# Designing a nanobody against a ferredoxin

The target is ferredoxin from Alphaproteobacteria: MTRLVFIEPSGNRCEIDAADGESVMQAATAKGIAGIDAECGGSCMCATCHCLVVDAVNPLPDMQSAEADTLEFTAHQMHDNSRLTCQLTVTPTMDGTVFQVIGR

The starting nanobody, numbered sequentially rather than by an antibody scheme, is: QVQLVQSGGGLVQAGGSLRLSCAASVRLSDLSLMGWYRQAPGKQRELVADIYVNGDLLYADSGKGRFTISRDNAKNTVYLQMNRLKPEDTAVYYCHAVIRGESSSSAWGQGTQVTVSS

The two are predicted to dock like this:
Amino acid sequence: MTRLVFIEPSGNRCEIDAADGESVMQAATAKGIAGIDAECGGSCMCATCHCLVVDAVNPLPDMQSAEADTLEFTAHQMHDNSRLTCQLTVTPTMDGTVFQVIGR
Amino acid sequence: QVQLVQSGGGLVQAGGSLRLSCAASVRLSDLSLMGWYRQAPGKQRELVADIYVNGDLLYADSGKGRFTISRDNAKNTVYLQMNRLKPEDTAVYYCHAVIRGESSSSAWGQGTQVTVSS
Repeated sequence: MTRLVFIEPSGNRCEIDAADGESVMQAATAKGIAGIDAECGGSCMCATCHCLVVDAVNPLPDMQSAEADTLEFTAHQMHDNSRLTCQLTVTPTMDGTVFQVIGR
Repeated sequence: QVQLVQSGGGLVQAGGSLRLSCAASVRLSDLSLMGWYRQAPGKQRELVADIYVNGDLLYADSGKGRFTISRDNAKNTVYLQMNRLKPEDTAVYYCHAVIRGESSSSAWGQGTQVTVSS
């Protein structure tokens, strides 16, 4: 289990324990984190799982071109620390990572 | 324990300006972000603006183009400059911070009423 922190759109801080091997989006939606939507089922065709990486102990995996394209052309606004959480697989190295929920 | 002390706010005519201030009890470099939320009567609290430790800015659509977030690291203070205020900007404004490190805890200011009269 890996500890992840989410800042919901209201500013509420939620800490969850996520199973290694599932996507960050799957872990968040299973725990009821507000503002994360899986509209396209994690296919990387929409930006409803968009979060900003606020703090991370270890670097997250590099963004692949499909994720970058979706953020650039589909997300409401892309930031330097934007990630689609459906494209992040939970691993122990993510322990303590803090996400700001953006959605779309 | 991080403490956030807000100042500013009050009553202003539509079209006017206000600057809100939030002083942290720690260096701003010890925080992952600071920002502002607001809550109008009967509405959910919503993000207004964030400034991240690396200097990146995030603005909510409601104040985009009218509101500016900034910081003064020497004073451990973050500011929200609000221009061209509208009655719909009336709300309690809250300062917020996320503390860097393993705990990644949040801190909230006491809240400041902003009232914009027509």

All structures and binding effects described here are inferred by computation, not observed in experiments.

## CDR1, CDR2 and the edge of CDR3

What does Leu33Phe/Ser106Glu do to the starting nanobody? Leu33, in CDR1, rests against target Val54, while Ser106, in CDR3, only grazes target Ile7 and Arg13.

Predicted binding is greatly reduced, and the starting sequence remains the running best. The mutant cannot be placed on the target with confidence, so there are no new contacts to read. Phenylalanine may be too bulky for the leucine's space, but either mutation could be responsible.

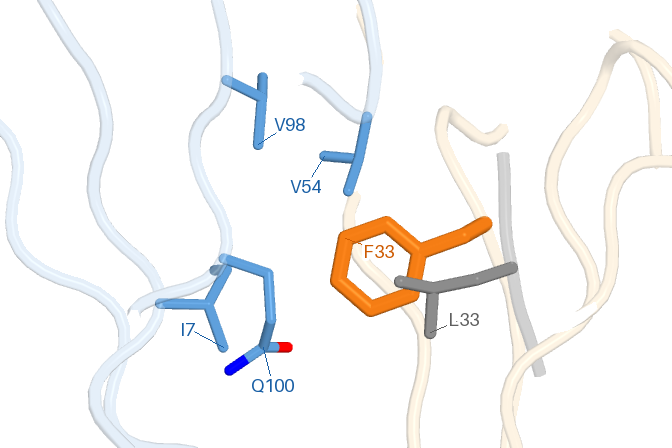
Leu33Phe, with the old side chain in gray, the new one in orange, and target Ile7, Val54, Val98 and Gln100 in blue. Here and below, any dashes link polar atoms that lie close in one sampled model; some don't hold up in repeat predictions, and the text doesn't count them.

How does the nanobody respond to Leu58Val, which shortens a CDR2 side chain lying against target His79?

The modelled interface improves, and this design becomes the running best. Val58 keeps the His79 contact, and binder Asp50 and Tyr52 each gain a hydrogen bond to target Gln100. The smaller side chain may let this face of the nanobody settle into a better position.

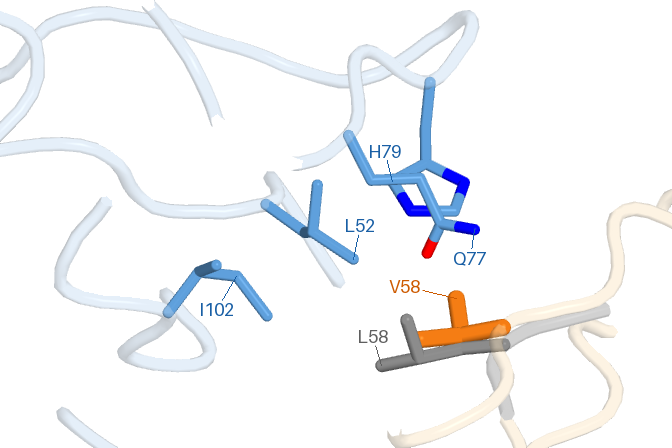
Leu58Val beside target Leu52, Gln77, His79 and Ile102.

What happens when Leu33Ala/Tyr59Phe is added? Leu33 contacts target Val54, and Tyr59, in CDR2, lightly brushes target Gln77.

The modelled interaction gets much weaker, so neither mutation is kept. Ala33 hardly reaches Val54, and both new hydrogen bonds to target Gln100 disappear. A backbone hydrogen bond from Phe59 to Gln77 and packing of binder Ser32 against target Asp55 do not compensate. Lost hydrophobic contact at position 33 is a plausible cause, although the two mutations are not separated.

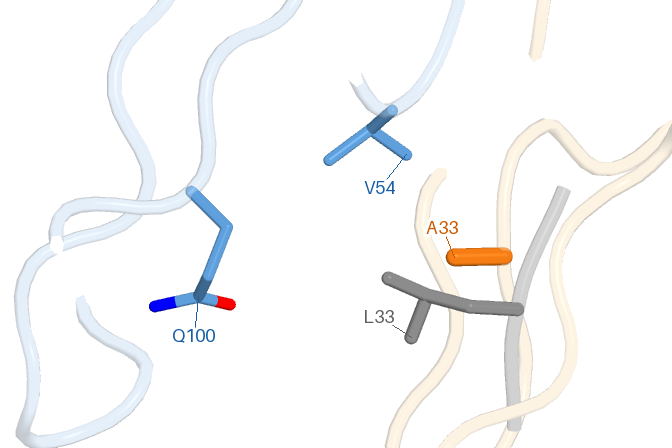
Leu33Ala with target Val54 and Gln100.

What comes of Val58Ile, which adds one carbon to the CDR2 residue touching target His79?

Predicted binding is essentially unchanged, and the running best keeps valine. Ile58 reaches target Leu52 as well as His79, with no evident benefit. Valine and isoleucine both branch next to the backbone, unlike leucine, so shape may matter more here than size.

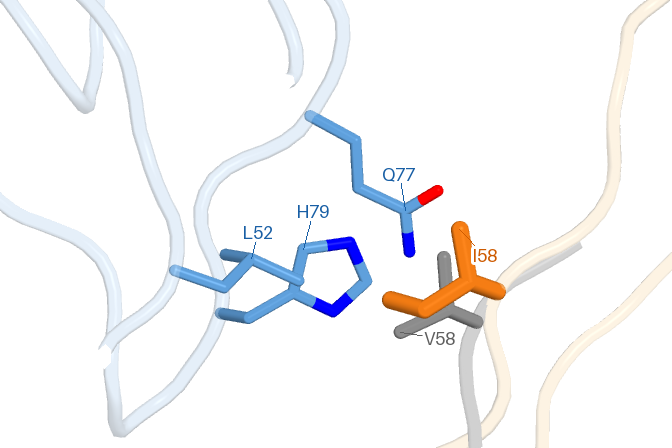
Val58Ile near target Leu52, Gln77 and His79.

How does Ser105Gly fare? It removes a CDR3 side chain that has only glancing contact with target Arg13.

The modelled interaction stays about as strong, and the mutation is not carried forward. Gly105 is just as marginal a partner for Arg13, suggesting that the serine hydroxyl contributes little.

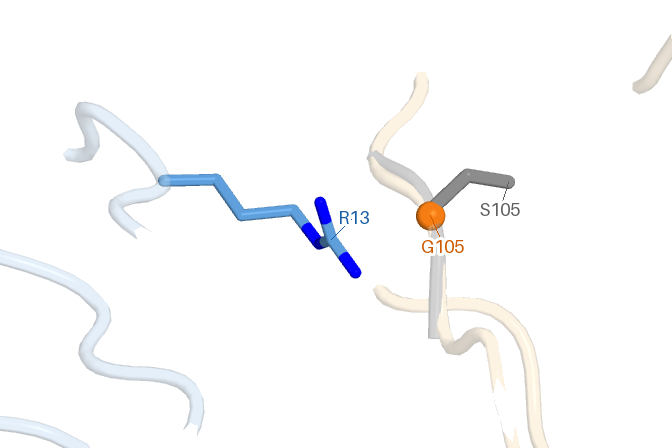
Ser105Gly next to target Arg13.

## The CDR2 face

What is the effect of Tyr52Phe? This CDR2 tyrosine lays its ring against target Leu52 and Val54 and forms a hydrogen bond with target Gln100.

Predicted binding is about the same, so Tyr52 stays. Phe52 loses the hydrogen bond but preserves both hydrophobic contacts, and binder Ser32 now also meets Val54. The hydroxyl appears dispensable as long as the ring remains.

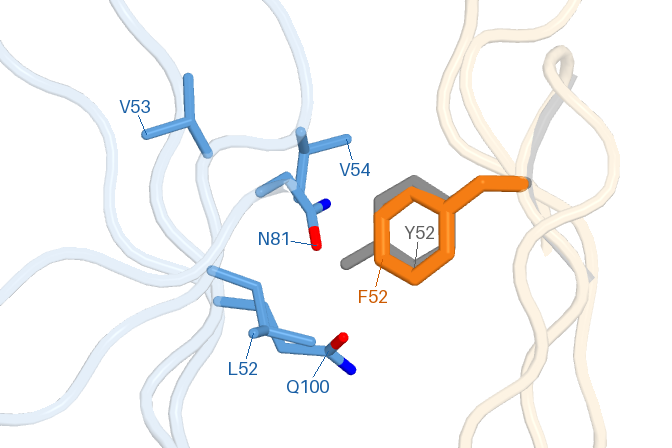
Tyr52Phe among target Leu52, Val53, Val54, Asn81 and Gln100.

What follows from Tyr59Arg, which puts a long, positive side chain where the binder only skims target Gln77?

The modelled interface deteriorates sharply, and the mutation is dropped. Arg59 contacts target Leu52, His79, Gln100 and Ile102, with a hydrogen bond to Gln100. However, binder Val58 loses His79, and framework Asp61 loses its hydrogen bond and packing with target His76. The arginine seems to win its contacts at the expense of more useful ones.

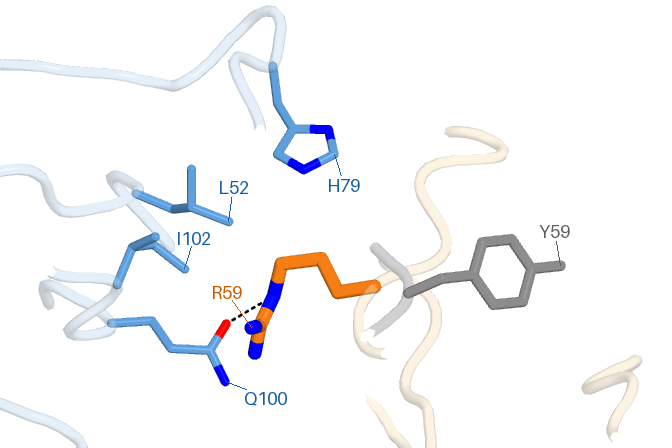
Tyr59Arg with target Leu52, His79, Gln100 and Ile102.

And what of Tyr59His, a smaller ring at the same position near target Gln77?

This design is neither a better nor a poorer predicted binder, and the running best retains tyrosine. His59 makes no consistent contact with the target. Position 59 therefore probably need not contribute directly, provided it leaves its neighbours undisturbed.

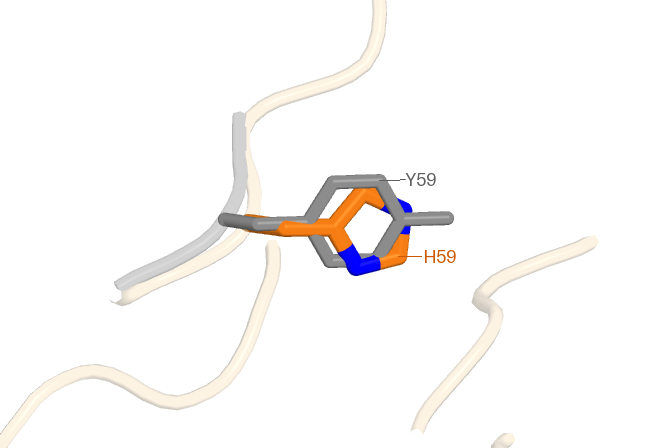
Tyr59His, with no target residue near enough to be drawn.

How does Asp56Glu/Ser105Glu change things? Asp56, in CDR2, sits near the like charge of target Asp80, while Ser105 lies at the fringe of target Arg13.

Predicted binding is improved, and both mutations enter the running best. Glu56 lies against target His79 and Asp80 and forms hydrogen bonds with His79 and the Asp80 backbone, although the negative charges remain close. Glu105 still scarcely touches Arg13. The contacts point to the longer reach of Glu56, but this design cannot assign the gain to one mutation.

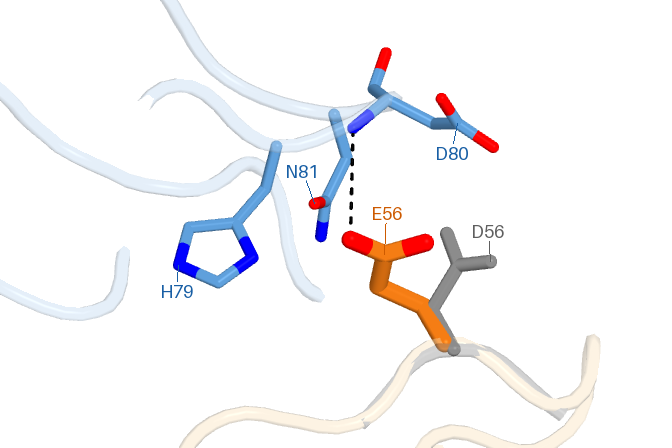
Asp56Glu beside target His79, Asp80 and Asn81.

## Around target Val54 and Arg13

What does Leu33His do on its own, replacing the CDR1 side chain that rests on target Val54?

It is predicted to diminish binding severely, and Leu33 stays. No reliable placement of the nanobody emerges. This isolates position 33 and is consistent with the paired designs containing phenylalanine and alanine. The site seems to favor a medium-sized aliphatic side chain over a ring or a lone methyl group.

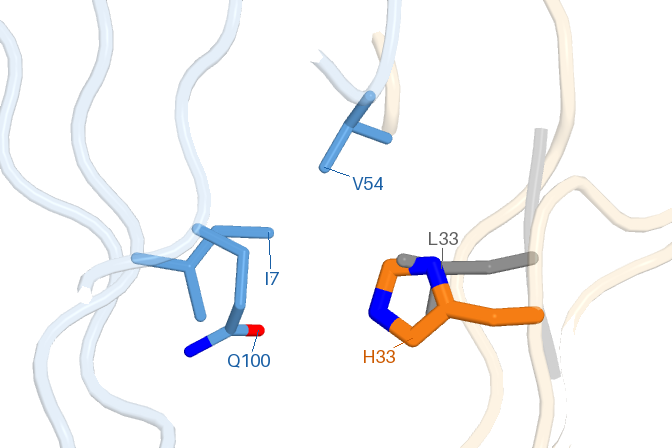
Leu33His near target Ile7, Val54 and Gln100.

What happens with Ser104Gly? In the running best, this CDR3 serine forms hydrogen bonds to target Arg13 through both backbone and side chain.

The modelled interaction gets stronger, making this the running best. Gly104 only brushes target Val5, Ile7, Arg13 and Val98, but its neighbours gain contacts. Binder Ser103 forms a hydrogen bond to target Arg3, and Glu105 now lies along Arg13 in a salt bridge. Meanwhile, binder Ser32 and Glu102 lose hydrogen bonds to target Asp55 and Arg3, respectively, and binder Val98 leaves target Ile7. Glycine's flexibility probably lets the loop rearrange in a trade that is favorable overall.

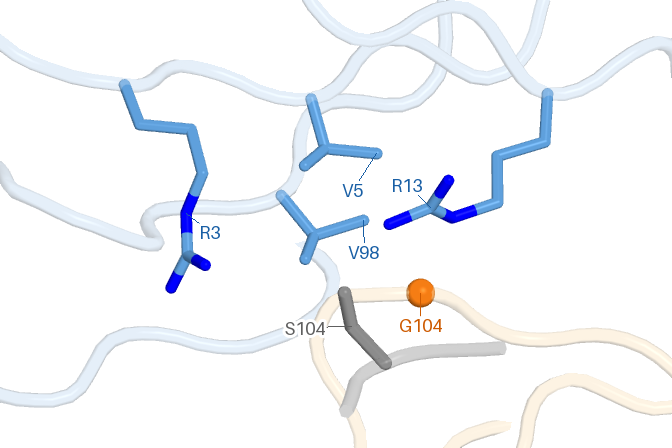
Ser104Gly with target Arg3, Val5, Arg13 and Val98.

How does Tyr52Gln/Arg100Val perform? Tyr52 covers target Leu52 and Val54 and bonds to target Gln100, while Arg100, in CDR3, has slight contact with target Asp55.

The design is a poorer predicted binder and is set aside. Gln52 forms hydrogen bonds to target Asn81 and Gln100 but lacks the ring's packing, and Val100 stays marginal to Asp55. Binder Val58 loses target His79, binder Val98 moves from target Val54 to Ile7, and binder Ser32 gains packing and a hydrogen bond with Val54. Losing either the ring or the positive charge could explain the decline.

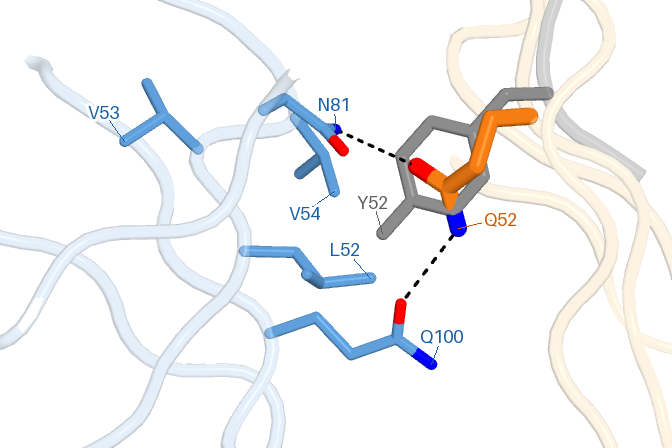
Tyr52Gln among target Leu52, Val53, Val54, Asn81 and Gln100.

What results from enlarging two side chains with Ser32Asn/Val98Leu? Ser32, in CDR1, grazes target Val54 and Asp55, and the binder's Val98, in CDR3, sits against Val54.

Predicted binding is reduced, and the running best stands. Asn32 contacts Val54 and Leu98 spans target Ile7 and Val54, but binder Ser103 loses its hydrogen bond to target Arg3. Added bulk at either position may nudge CDR3 out of its preferred arrangement.

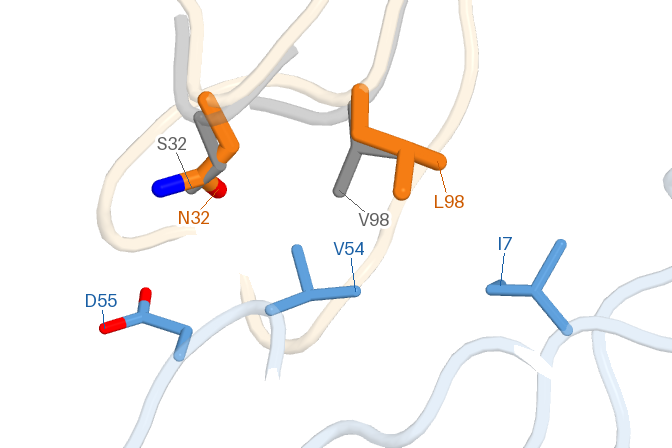
Ser32Asn/Val98Leu beside target Ile7, Val54 and Asp55.

## The polar rim

What does Leu31Lys/Leu57Ile bring? Leu31, in CDR1, has no lasting target contact, whereas the backbone of Leu57, in CDR2, forms a hydrogen bond to target His79.

The modelled interface deteriorates markedly, and both leucines stay. Lys31 likewise finds no steady partner. Ile57 loses the backbone bond and binder Glu56 no longer rests on target Asp80, although framework Tyr37 gains a hydrogen bond to target Gln100. Branching near the backbone may distort this part of CDR2, but an indirect effect of Lys31 cannot be excluded.

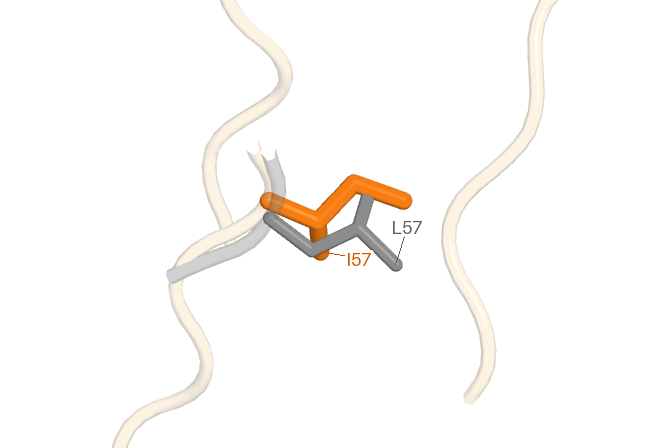
Leu57Ile, with no target residue within drawing distance.

What is the effect of Asp50His, at a CDR2 position that forms a hydrogen bond with target Gln100?

Predicted binding is practically unchanged, and Asp50 is retained. His50 also bonds to Gln100, which suggests that a polar partner is sufficient here and the negative charge is not required.

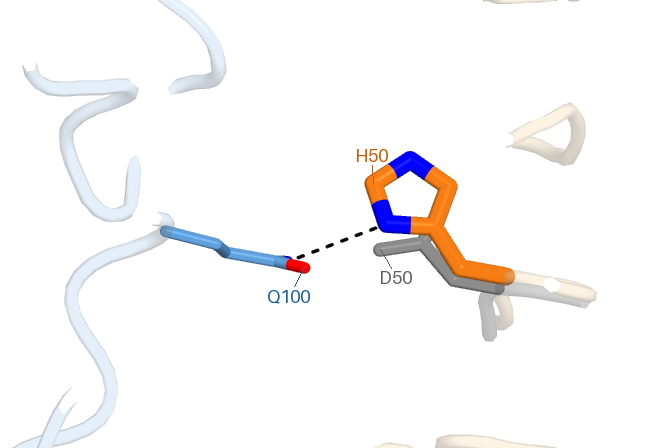
Asp50His next to target Gln100.

How does Arg100Ile fare, given that this CDR3 arginine lies just within reach of target Asp55?

The design is a far poorer predicted binder, so arginine stays. Ile100 has similarly faint contact with Asp55, and binder Val98 gains packing against target Ile7. These contacts do not explain the loss. Longer-range attraction to Asp55 is one possibility, which would also fit the decline of the design containing Arg100Val.

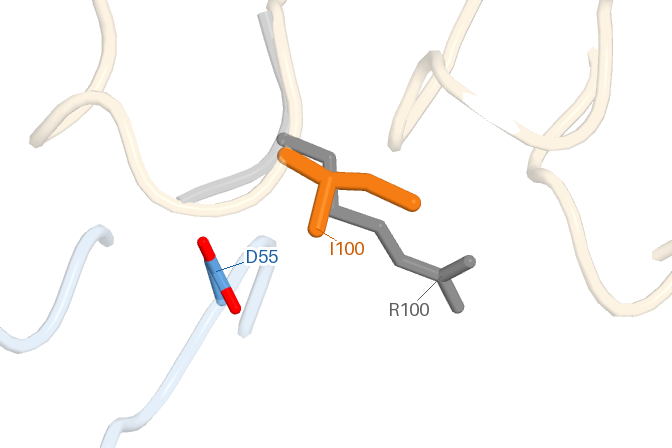
Arg100Ile near target Asp55.

What comes of Ser32Glu, at the CDR1 position that lightly touches target Val54 and Asp55?

The modelled interaction becomes much weaker, and the mutation is discarded. The nanobody shifts on the target, leaving Glu32 without a stable contact. Hydrogen bonds from the binder's Gly101 backbone to Asp55 and from Ser103 to target Arg3 are lost. Repulsion from Asp55 may contribute, as may size, since the design with asparagine here also loses the Arg3 bond.

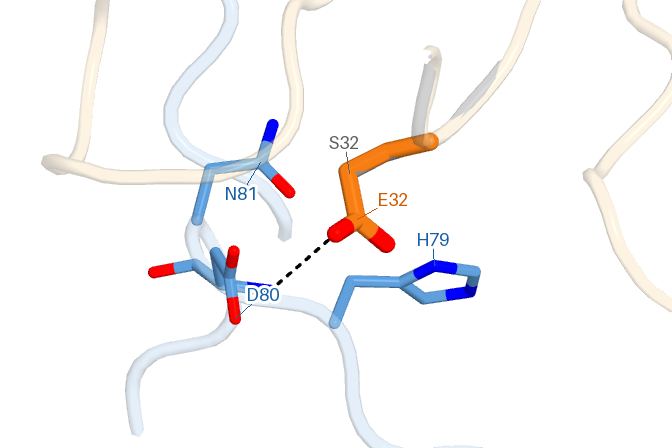
Ser32Glu, with the old binder laid onto the new pose and target His79, Asp80 and Asn81 drawn.

What happens when Glu56Lys reverses a CDR2 charge? Glu56 forms a hydrogen bond to target His79 and lies against both His79 and the negatively charged Asp80.

The mutation is predicted to diminish binding, and Glu56 is kept. Lys56 makes a salt bridge with Asp80 and contacts target His79 and Asn81, while the binder's Tyr59 backbone bonds to target Gln77. However, position 56 loses its hydrogen bond to His79. Aspartate also lacks that bond, so it may matter more here than matching the charges.

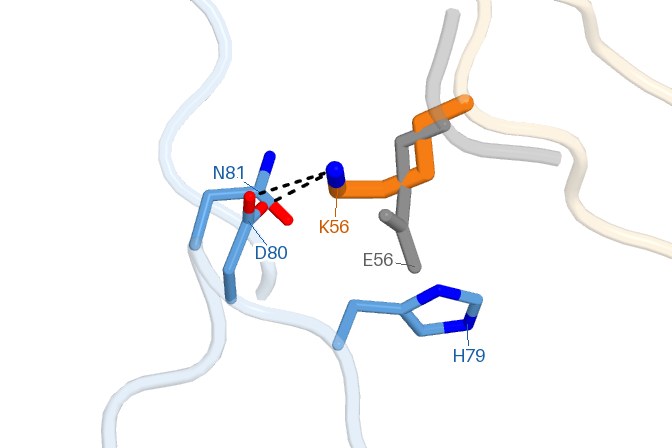
Glu56Lys beside target His79, Asp80 and Asn81.

## The whole interface

The best design overall carries Asp56Glu/Leu58Val/Ser104Gly/Ser105Glu. It is a far better predicted binder than the starting nanobody, and its interface is modelled with confidence.

Its sequence is: QVQLVQSGGGLVQAGGSLRLSCAASVRLSDLSLMGWYRQAPGKQRELVADIYVNGELVYADSGKGRFTISRDNAKNTVYLQMNRLKPEDTAVYYCHAVIRGESGESAWGQGTQVTVSS

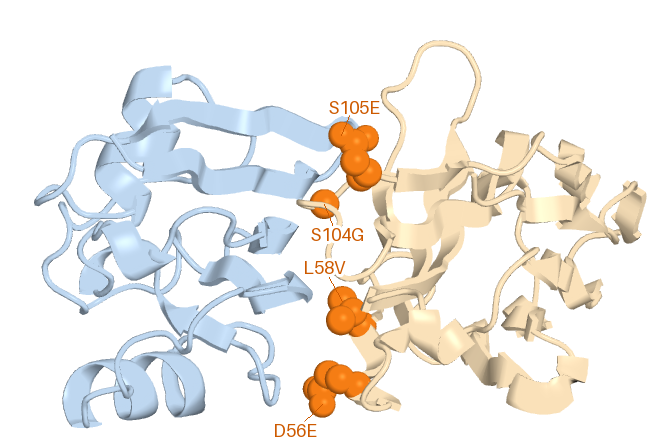
The final complex, with the target in pale blue, the binder in pale orange and side chains that differ from the start as orange spheres.

The predictions favor closely fitted hydrophobic cover over target Leu52 and Val54. The binder supplies it with leucine at 33, an aromatic ring at 52 and valine at 98, with the clearest evidence for Leu33. Next to this patch, target Gln100 accepts either aspartate or histidine at binder position 50.

Around target His79, they favor a hydrogen-bonding glutamate at binder position 56, an intact backbone bond from Leu57, and valine or isoleucine at 58. In CDR3, they favor glycine at 104, with Ser103 bonding to target Arg3 and Arg13, Glu105 pairing with Arg13, and the Gly101 backbone meeting target Asp55. Binder Arg100 is worth retaining despite its slight contact.

The framework completes the modelled interface. Its Tyr37, Arg45 and Trp108 meet the target stretch from Ser10 to Asn12, while its Asp61 and Lys64 bond to target His76 and Gln77. None of these binder positions is varied, so their preferences remain untested.

The predictions argue against replacing the binder's Leu33, placing glutamate at 32, lysine at 56 or arginine at 59, and making position 100 hydrophobic. More broadly, they favor mutations that preserve or improve the contacts of neighbouring residues over those that add contacts at their neighbours' expense.